Student: What surface does the binder cover on this target, an Rrf2 family transcriptional regulator from Christensenella?

Target: MKLQLATDYAIRILCYLHEHNNRLTTAADLSKELGITYLYFMKISGYLKQSGLLKSVQGCNGGYQLAKTAENISLYDVVKVIEGDITLNRCLEEDRFCSRDATEQCSMHRFLKNLQQELISKLDTLNISQLCEQY

Starting binder, a 91-residue minibinder: SSEELEINLIAYREAMKNGDDDGARRALKSIRKILKEGGKEAFKELAKVMIENKIPIITAIFIVMFLFEDADEEQMKYLPELYKEVDKANQ

Predicted starting complex, target first:
Amino acid sequence: MKLQLATDYAIRILCYLHEHNNRLTTAADLSKELGITYLYFMKISGYLKQSGLLKSVQGCNGGYQLAKTAENISLYDVVKVIEGDITLNRCLEEDRFCSRDATEQCSMHRFLKNLQQELISKLDTLNISQLCEQY
Amino acid sequence: SSEELEINLIAYREAMKNGDDDGARRALKSIRKILKEGGKEAFKELAKVMIENKIPIITAIFIVMFLFEDADEEQMKYLPELYKEVDKANQ
Repeated sequence: MKLQLATDYAIRILCYLHEHNNRLTTAADLSKELGITYLYFMKISGYLKQSGLLKSVQGCNGGYQLAKTAENISLYDVVKVIEGDITLNRCLEEDRFCSRDATEQCSMHRFLKNLQQELISKLDTLNISQLCEQY
Repeated sequence: SSEELEINLIAYREAMKNGDDDGARRALKSIRKILKEGGKEAFKELAKVMIENKIPIITAIFIVMFLFEDADEEQMKYLPELYKEVDKANQ
């Protein structure tokens, strides 16, 4: 299950940096503290860097730090970066479609879209600073 | 059974805490199997177990999203109720 594990570690990376006053921290130290392989850390941090949630400083005294304050990074921001667009079911995917003419057979489509929006809204109200208190 | 759900929920949390991807996946798959066999009552029991174990709302969201990936039509009716019960208890 890709969504849970990668997103969970992404949150742990961001929380670690927040809790350590956003001090530059090496990939080696972060992977060690999180208990993951260096290669897995590089994959997750790559997504976070590309999206502007994390930045790195090159060189022997370099490392990683938050690009935005923890209060300005929502859980939805992290989930979207790692998993892309959130879909609860393949019927809701952009390239999959329940036609309007089949709406009686796809009343589930409307139900799922509403639930998806509710979950997205909840994810968007949670920020990294709040999540770190639960971690 | 309620006890079986709790055992797997605890196992899931320990696996996530330790970065044990295989363990976390196994625990969630076991919960999914129990829900498929127990129907509506199993969903009510999972909600109760999650509330009793003080499962954070973020963890509940992850579990619900996992269960939705392979949910049939019947389970899709029960999953929103599960989420709402746990969310209400976390307020």

Tutor: It covers the target's N-terminus and first helix, plus a leucine-rich face toward the C-terminus, mainly using its own helices 4 and 5. All structures and binding outcomes here are computed, not measured. Each trial makes replacements in the template, the best design so far.

Student: Were the binder to carry I61M, how would it fare?

Tutor: Likely worse than the template. Binder Ile61, in helix 4, packs against target Leu123, while the methionine variant has no reliable pose. A compact, branched side chain may fit here better than a long, flexible one. Ile61 stays.

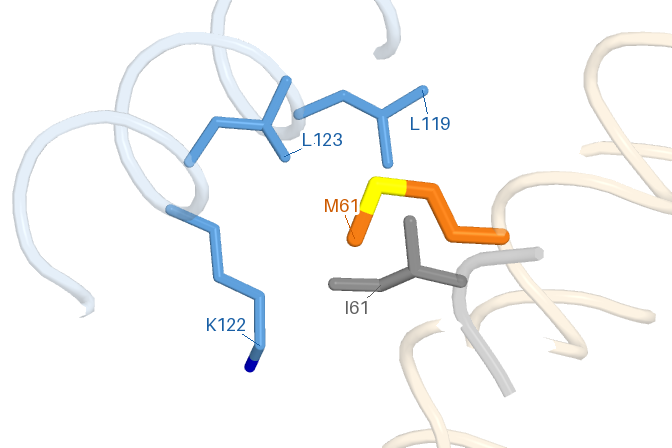
Binder replacement I61M near target Leu119, Lys122 and Leu123, with the old side chain gray, the new one orange and target residues blue. These views use one predicted model apiece and draw its polar contacts as dashes; only those that persist from model to model count as bonds in the text.

Student: Would R25D tighten or loosen the grip?

Tutor: Neither, the prediction says. Arginine and aspartate at this helix 2 position both just graze target Met1, which may be why reversing the charge matters so little. The template keeps Arg25.

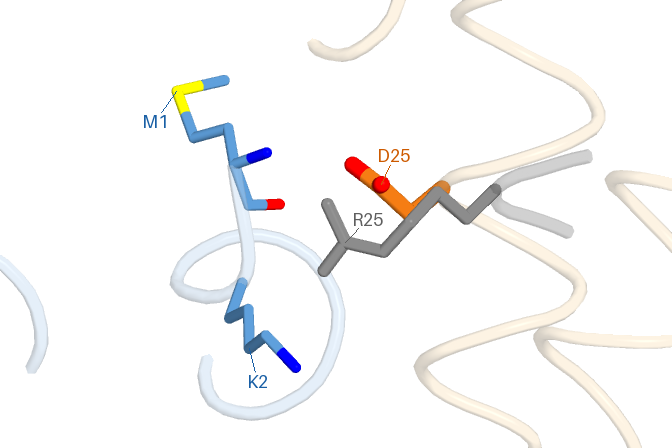
Binder replacement R25D beside target Met1 and Lys2.

Student: Tell me plainly whether A71N helps or harms binding.

Tutor: It is predicted to harm it. Binder Ala71 sits in a loop, scarcely reaching target Asn89, and with asparagine no dependable pose emerges. So faint a contact doesn't explain the loss. Ala71 stays.

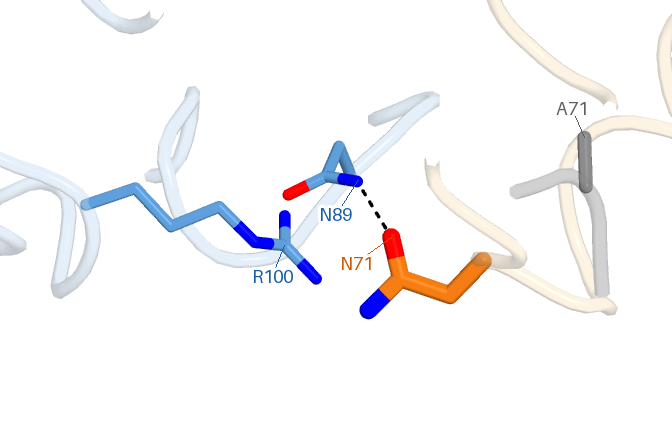
Binder replacement A71N near target Asn89 and Arg100.

Student: Quick check on F68L: gain, loss or wash?

Tutor: A predicted gain. In helix 4, binder Phe68 lies against target Leu88, Leu112 and Leu115. Leucine gives up Leu112, keeps the others and adds a backbone hydrogen bond with target Asn89. Binder Arg25 also bonds to the backbone of target Lys2, and binder Phe62 reaches target Met1. The smaller hydrophobic side chain perhaps lets the helix settle closer. F68L enters the template.

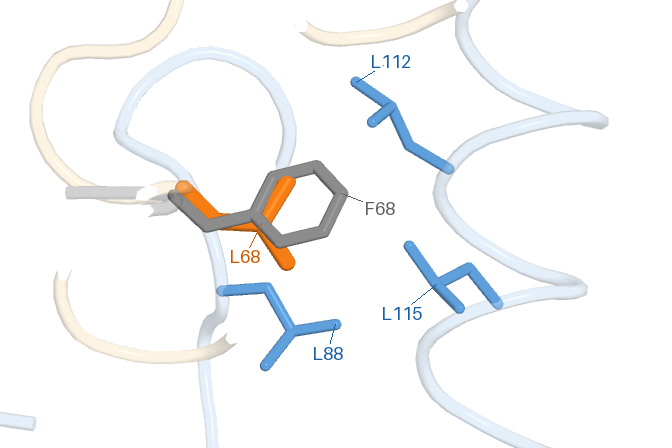
Binder replacement F68L among target Leu88, Leu112 and Leu115.

Student: Would you expect G19L to help the binder engage?

Tutor: No, it should hinder engagement. Binder Gly19, in a loop, makes a backbone hydrogen bond with target Tyr9. Leucine instead packs against target Leu5, Tyr9, Ile36 and Tyr40. Despite other new contacts in helix 4, binder Met16 loses target Asp8 and binder Arg25 loses its hydrogen bond. The bulk may displace the binder, or the loop may need glycine's flexibility. Gly19 remains.

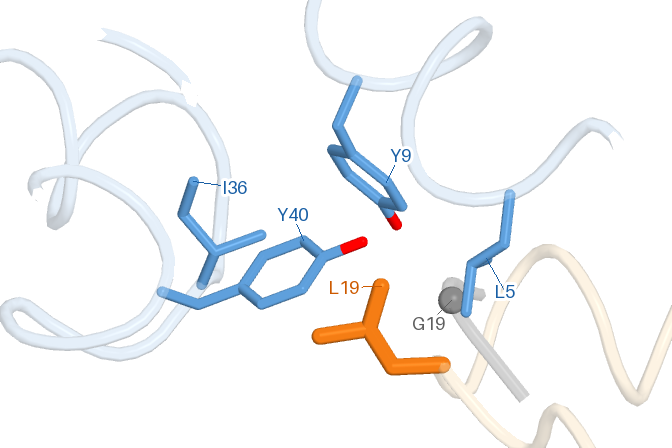
Binder replacement G19L with target Leu5, Tyr9, Ile36 and Tyr40.

Student: How would M16K+I58V compare with the template?

Tutor: Likely worse. In helix 1, binder Met16 touches target Gln4, Leu5 and Asp8, with a backbone hydrogen bond to Arg12. Lysine gains a salt bridge with Asp8 but loses Gln4 and Arg12. In helix 4, valine keeps isoleucine's contact with target Leu75 and adds Tyr135. Neither replacement can be blamed alone, but the new salt bridge doesn't ensure a gain. Both are dropped.

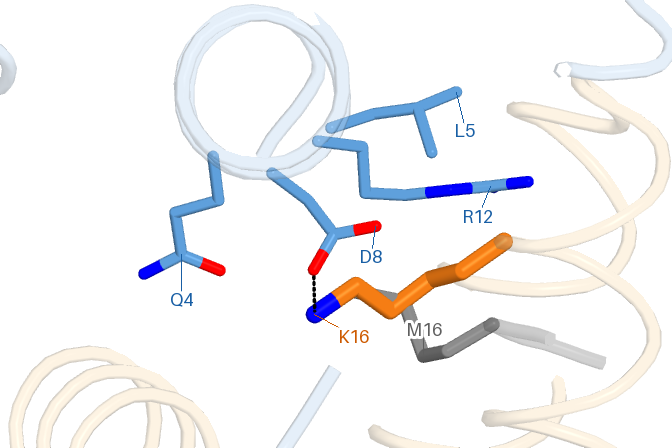
Binder replacement M16K near target Gln4, Leu5, Asp8 and Arg12.

Student: Does V64A tighten or loosen the hold?

Tutor: It loosens it greatly in the model. Binder Val64, in helix 4, only brushes target Leu119, yet the alanine variant has no trustworthy pose. That contact hardly accounts for the drop; valine might support the surrounding hydrophobic packing. It stays.

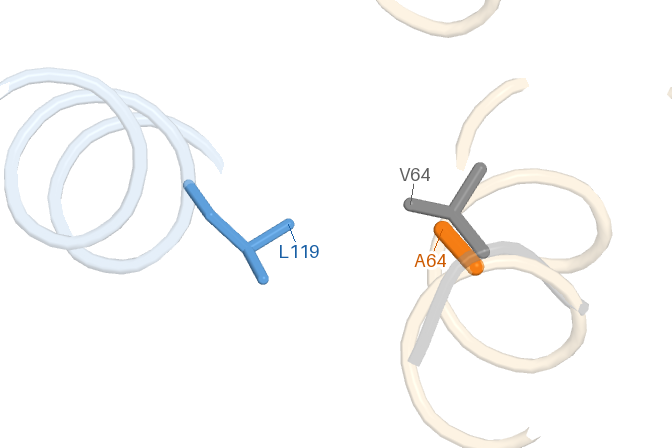
Binder replacement V64A beside target Leu119.

Student: Does P56S help or harm?

Tutor: It harms predicted binding. Proline and serine in this loop both skim target Gln134, but elsewhere binder Arg25, Phe62 and Glu69 lose hydrogen bonds with target Lys2, Gln4 and Met1, respectively. Proline's rigidity may position helix 4, which follows it. Pro56 is kept.

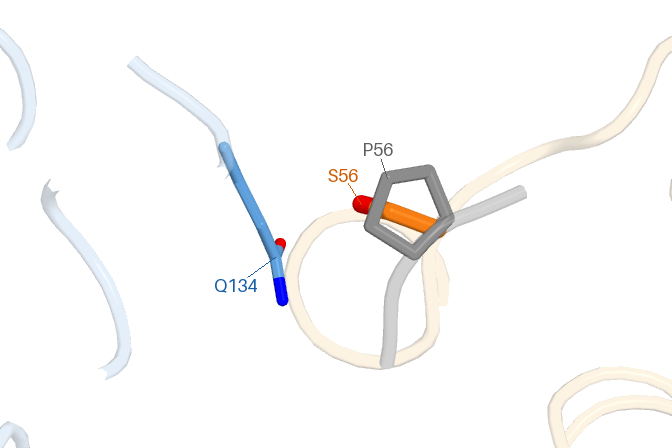
Binder replacement P56S beside target Gln134.

Student: And E73P: gain, loss or wash?

Tutor: A computed gain. Binder Glu73, in helix 5, sits near the like charge of target Glu104. Proline removes that pairing and packs against target Met108, while binder Glu69 gains a backbone-to-backbone hydrogen bond with target Leu88. Trading repulsion for nonpolar contact plausibly helps, and proline is often tolerated near a helix's start. E73P joins the template.

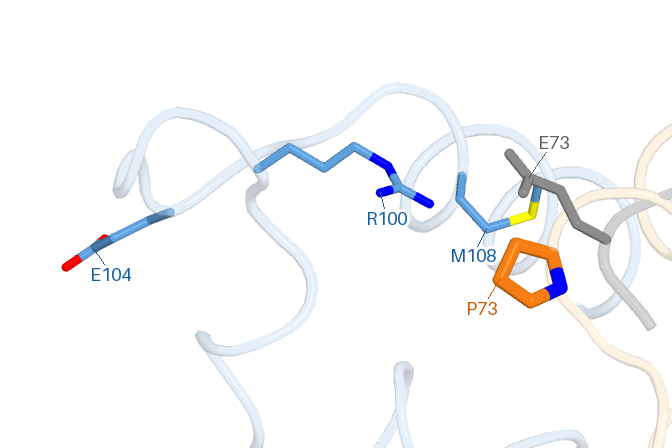
Binder replacement E73P near target Arg100, Glu104 and Met108.

Student: Should I61M+E69R help engagement?

Tutor: No, it should hinder it severely. In the template, binder Ile61 contacts target Lys122 and Leu123, and binder Glu69, also in helix 4, hydrogen bonds to the backbones of target Met1 and Leu88. The variant has no reliable pose. Arginine may suit the target's positively charged N-terminus poorly, but I61M is already unfavorable alone, so arginine's share is uncertain. Neither is kept.

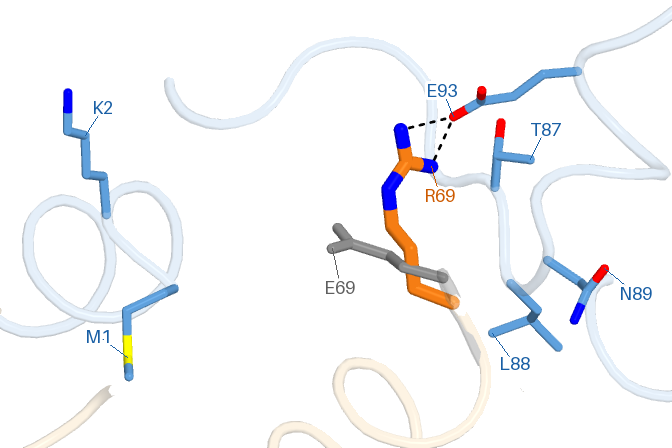
Binder replacement E69R near target Met1, Lys2, Leu88 and Asn89.

Student: Were the binder to carry F62L, how would it fare?

Tutor: Likely far worse. From helix 4, binder Phe62 spreads across target Met1, Gln4 and Thr7, with a backbone hydrogen bond to Gln4. With leucine, the binder cannot be placed with confidence. This patch seems to need the broad aromatic ring, beyond mere hydrophobicity. Phe62 stays.

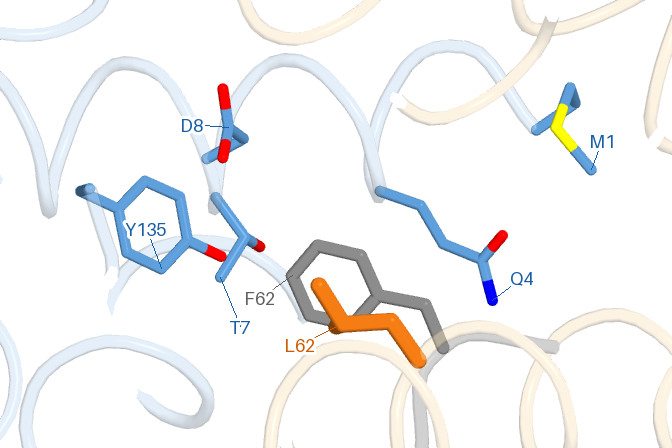
Binder replacement F62L with target Met1, Gln4, Thr7 and Asp8.

Student: Would I61E+L68F tighten or loosen the grip?

Tutor: The prediction is a much looser grip, with no dependable pose. Glutamate puts a charge where binder Ile61 meets target Leu123, probably a cost even with target Lys122 nearby. Phenylalanine undoes the favorable leucine that contacts target Leu88, Asn89 and Leu115. Both could contribute, and the template is unchanged.

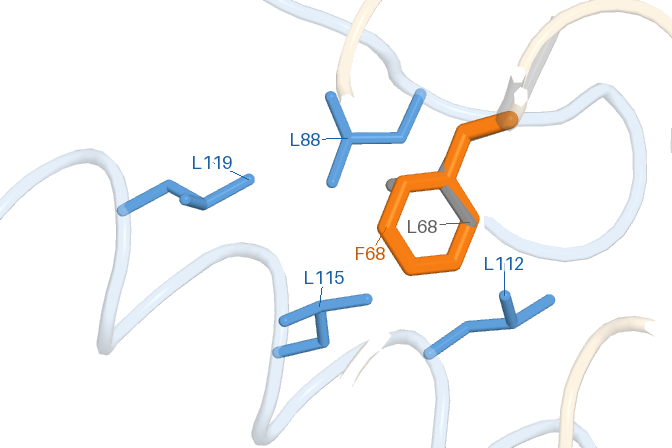
Binder replacement L68F, with the variant laid onto the earlier design's pose, near target Leu88, Leu112, Leu115 and Leu119.

Student: Plainly, does F62V+K84Y help or harm?

Tutor: It harms predicted binding badly, leaving no convincing pose. Valine removes the ring that covers target Met1, Gln4 and Thr7, whereas binder Lys84, in helix 5, has no lasting target contact to lose. Given F62L, I suspect the valine, though the pair doesn't isolate it. Both are discarded.

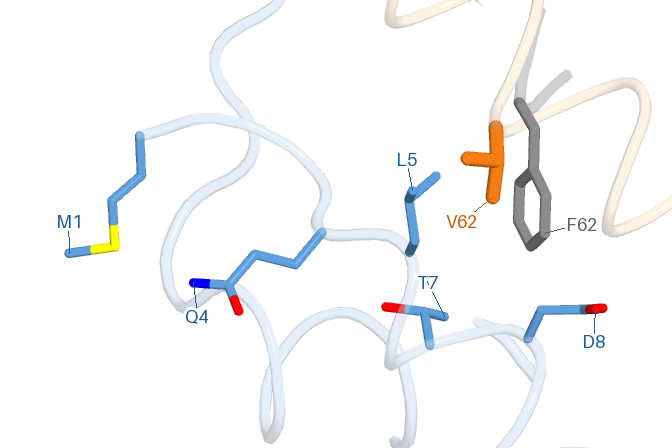
Binder replacement F62V near target Met1, Gln4, Thr7 and Asp8.

Student: Is M76L+Y83F a gain, a loss or a wash?

Tutor: A modelled gain. Both lie in helix 5. Binder Met76 touches target Asn89, Met108 and Leu112; leucine keeps only Leu112. Binder Tyr83 touches target Glu118 and Leu119; phenylalanine keeps Leu119 and trades Glu118 for Lys122. Binder Leu79 also reaches target Leu115. The helix may sit better on this nonpolar face, though the credit can't be divided. Both enter the template.

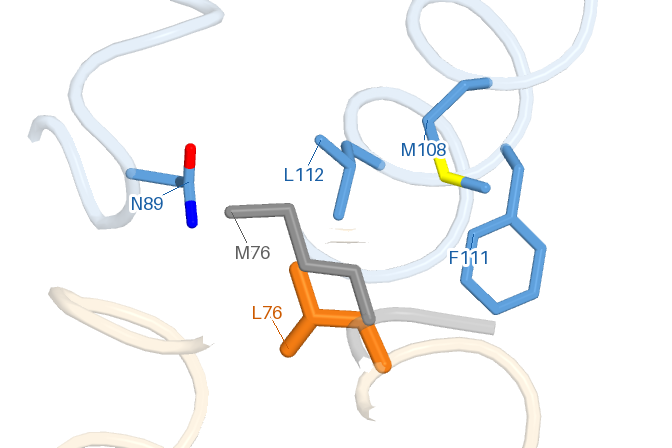
Binder replacement M76L near target Asn89, Met108, Phe111 and Leu112.

Student: Would you expect A71G+P80L to help engagement?

Tutor: Yes, it should help. Glycine gives up the loop's faint touch on target Asn89. In helix 5, leucine packs against target Phe111 and Leu115, as proline does. Binder Lys84 gains a salt bridge with target Glu118, and binder Phe62 reaches target Asp8. Removing a mid-helix proline may regularize the helix, and glycine may ease the loop, but their effects aren't separated. Both are carried forward.

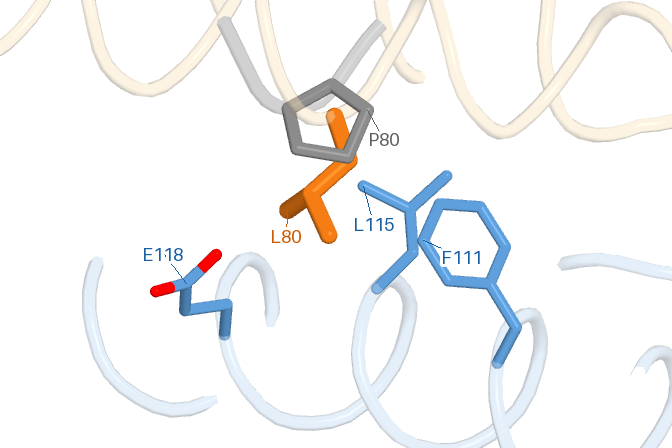
Binder replacement P80L with target Phe111, Leu115 and Glu118.

Student: How would the binder fare with F62M+L68T?

Tutor: Likely far worse than the template. Binder Met62 keeps target Gln4 but loses the ring's contacts with Met1, Thr7 and Asp8. Binder Thr68 keeps target Leu88 but loses Leu115 and the hydrogen bond with Asn89. Binder Met65 also lets go of target Met1 and Leu123. Thinner packing at both sites probably contributes, and neither replacement is kept.

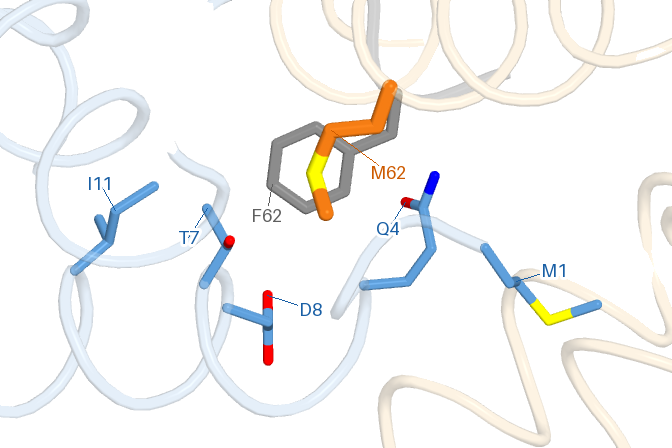
Binder replacement F62M near target Met1, Gln4, Thr7 and Asp8.

Student: Which design is best overall?

Tutor: The one carrying F68L+A71G+E73P+M76L+P80L+Y83F. It is predicted to bind far better than the start, with a confidently modelled interface.

Final binder: SSEELEINLIAYREAMKNGDDDGARRALKSIRKILKEGGKEAFKELAKVMIENKIPIITAIFIVMFLLEDGDPEQLKYLLELFKEVDKANQ

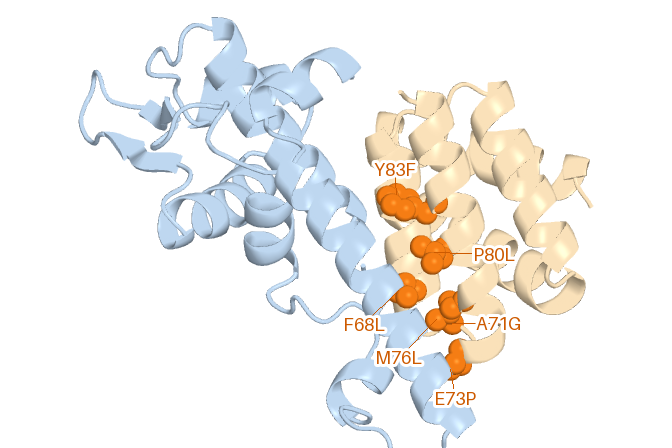
The whole final complex, with the target pale blue, the binder pale orange and side chains that differ from the start as orange spheres.

Student: So what does this target want from a binder?

Tutor: The predictions favor a hydrophobic helix 4: aromatic Phe62 over target Met1, Gln4 and Thr7, branched Ile61 and Val64 against target Leu123 and Leu119, and medium-sized Leu68 between target Leu88 and Leu115. In helix 5, they favor nonpolar Pro73, Leu76, Leu80 and Phe83 along the target face from Met108 to Leu119, the last three supported only in paired replacements. Polar contacts frame this core, with binder Glu69 bonding to the target backbone and binder Lys84 and Asp87 pairing with target Glu118 and Lys122.

In the binder's loops, they favor keeping Gly19 and Pro56, with a small residue at 71. They argue against shrinking binder Phe62 or Val64, swapping binder Ile61 for methionine, placing an acid near target Glu104, or adding bulk simply to make more contacts.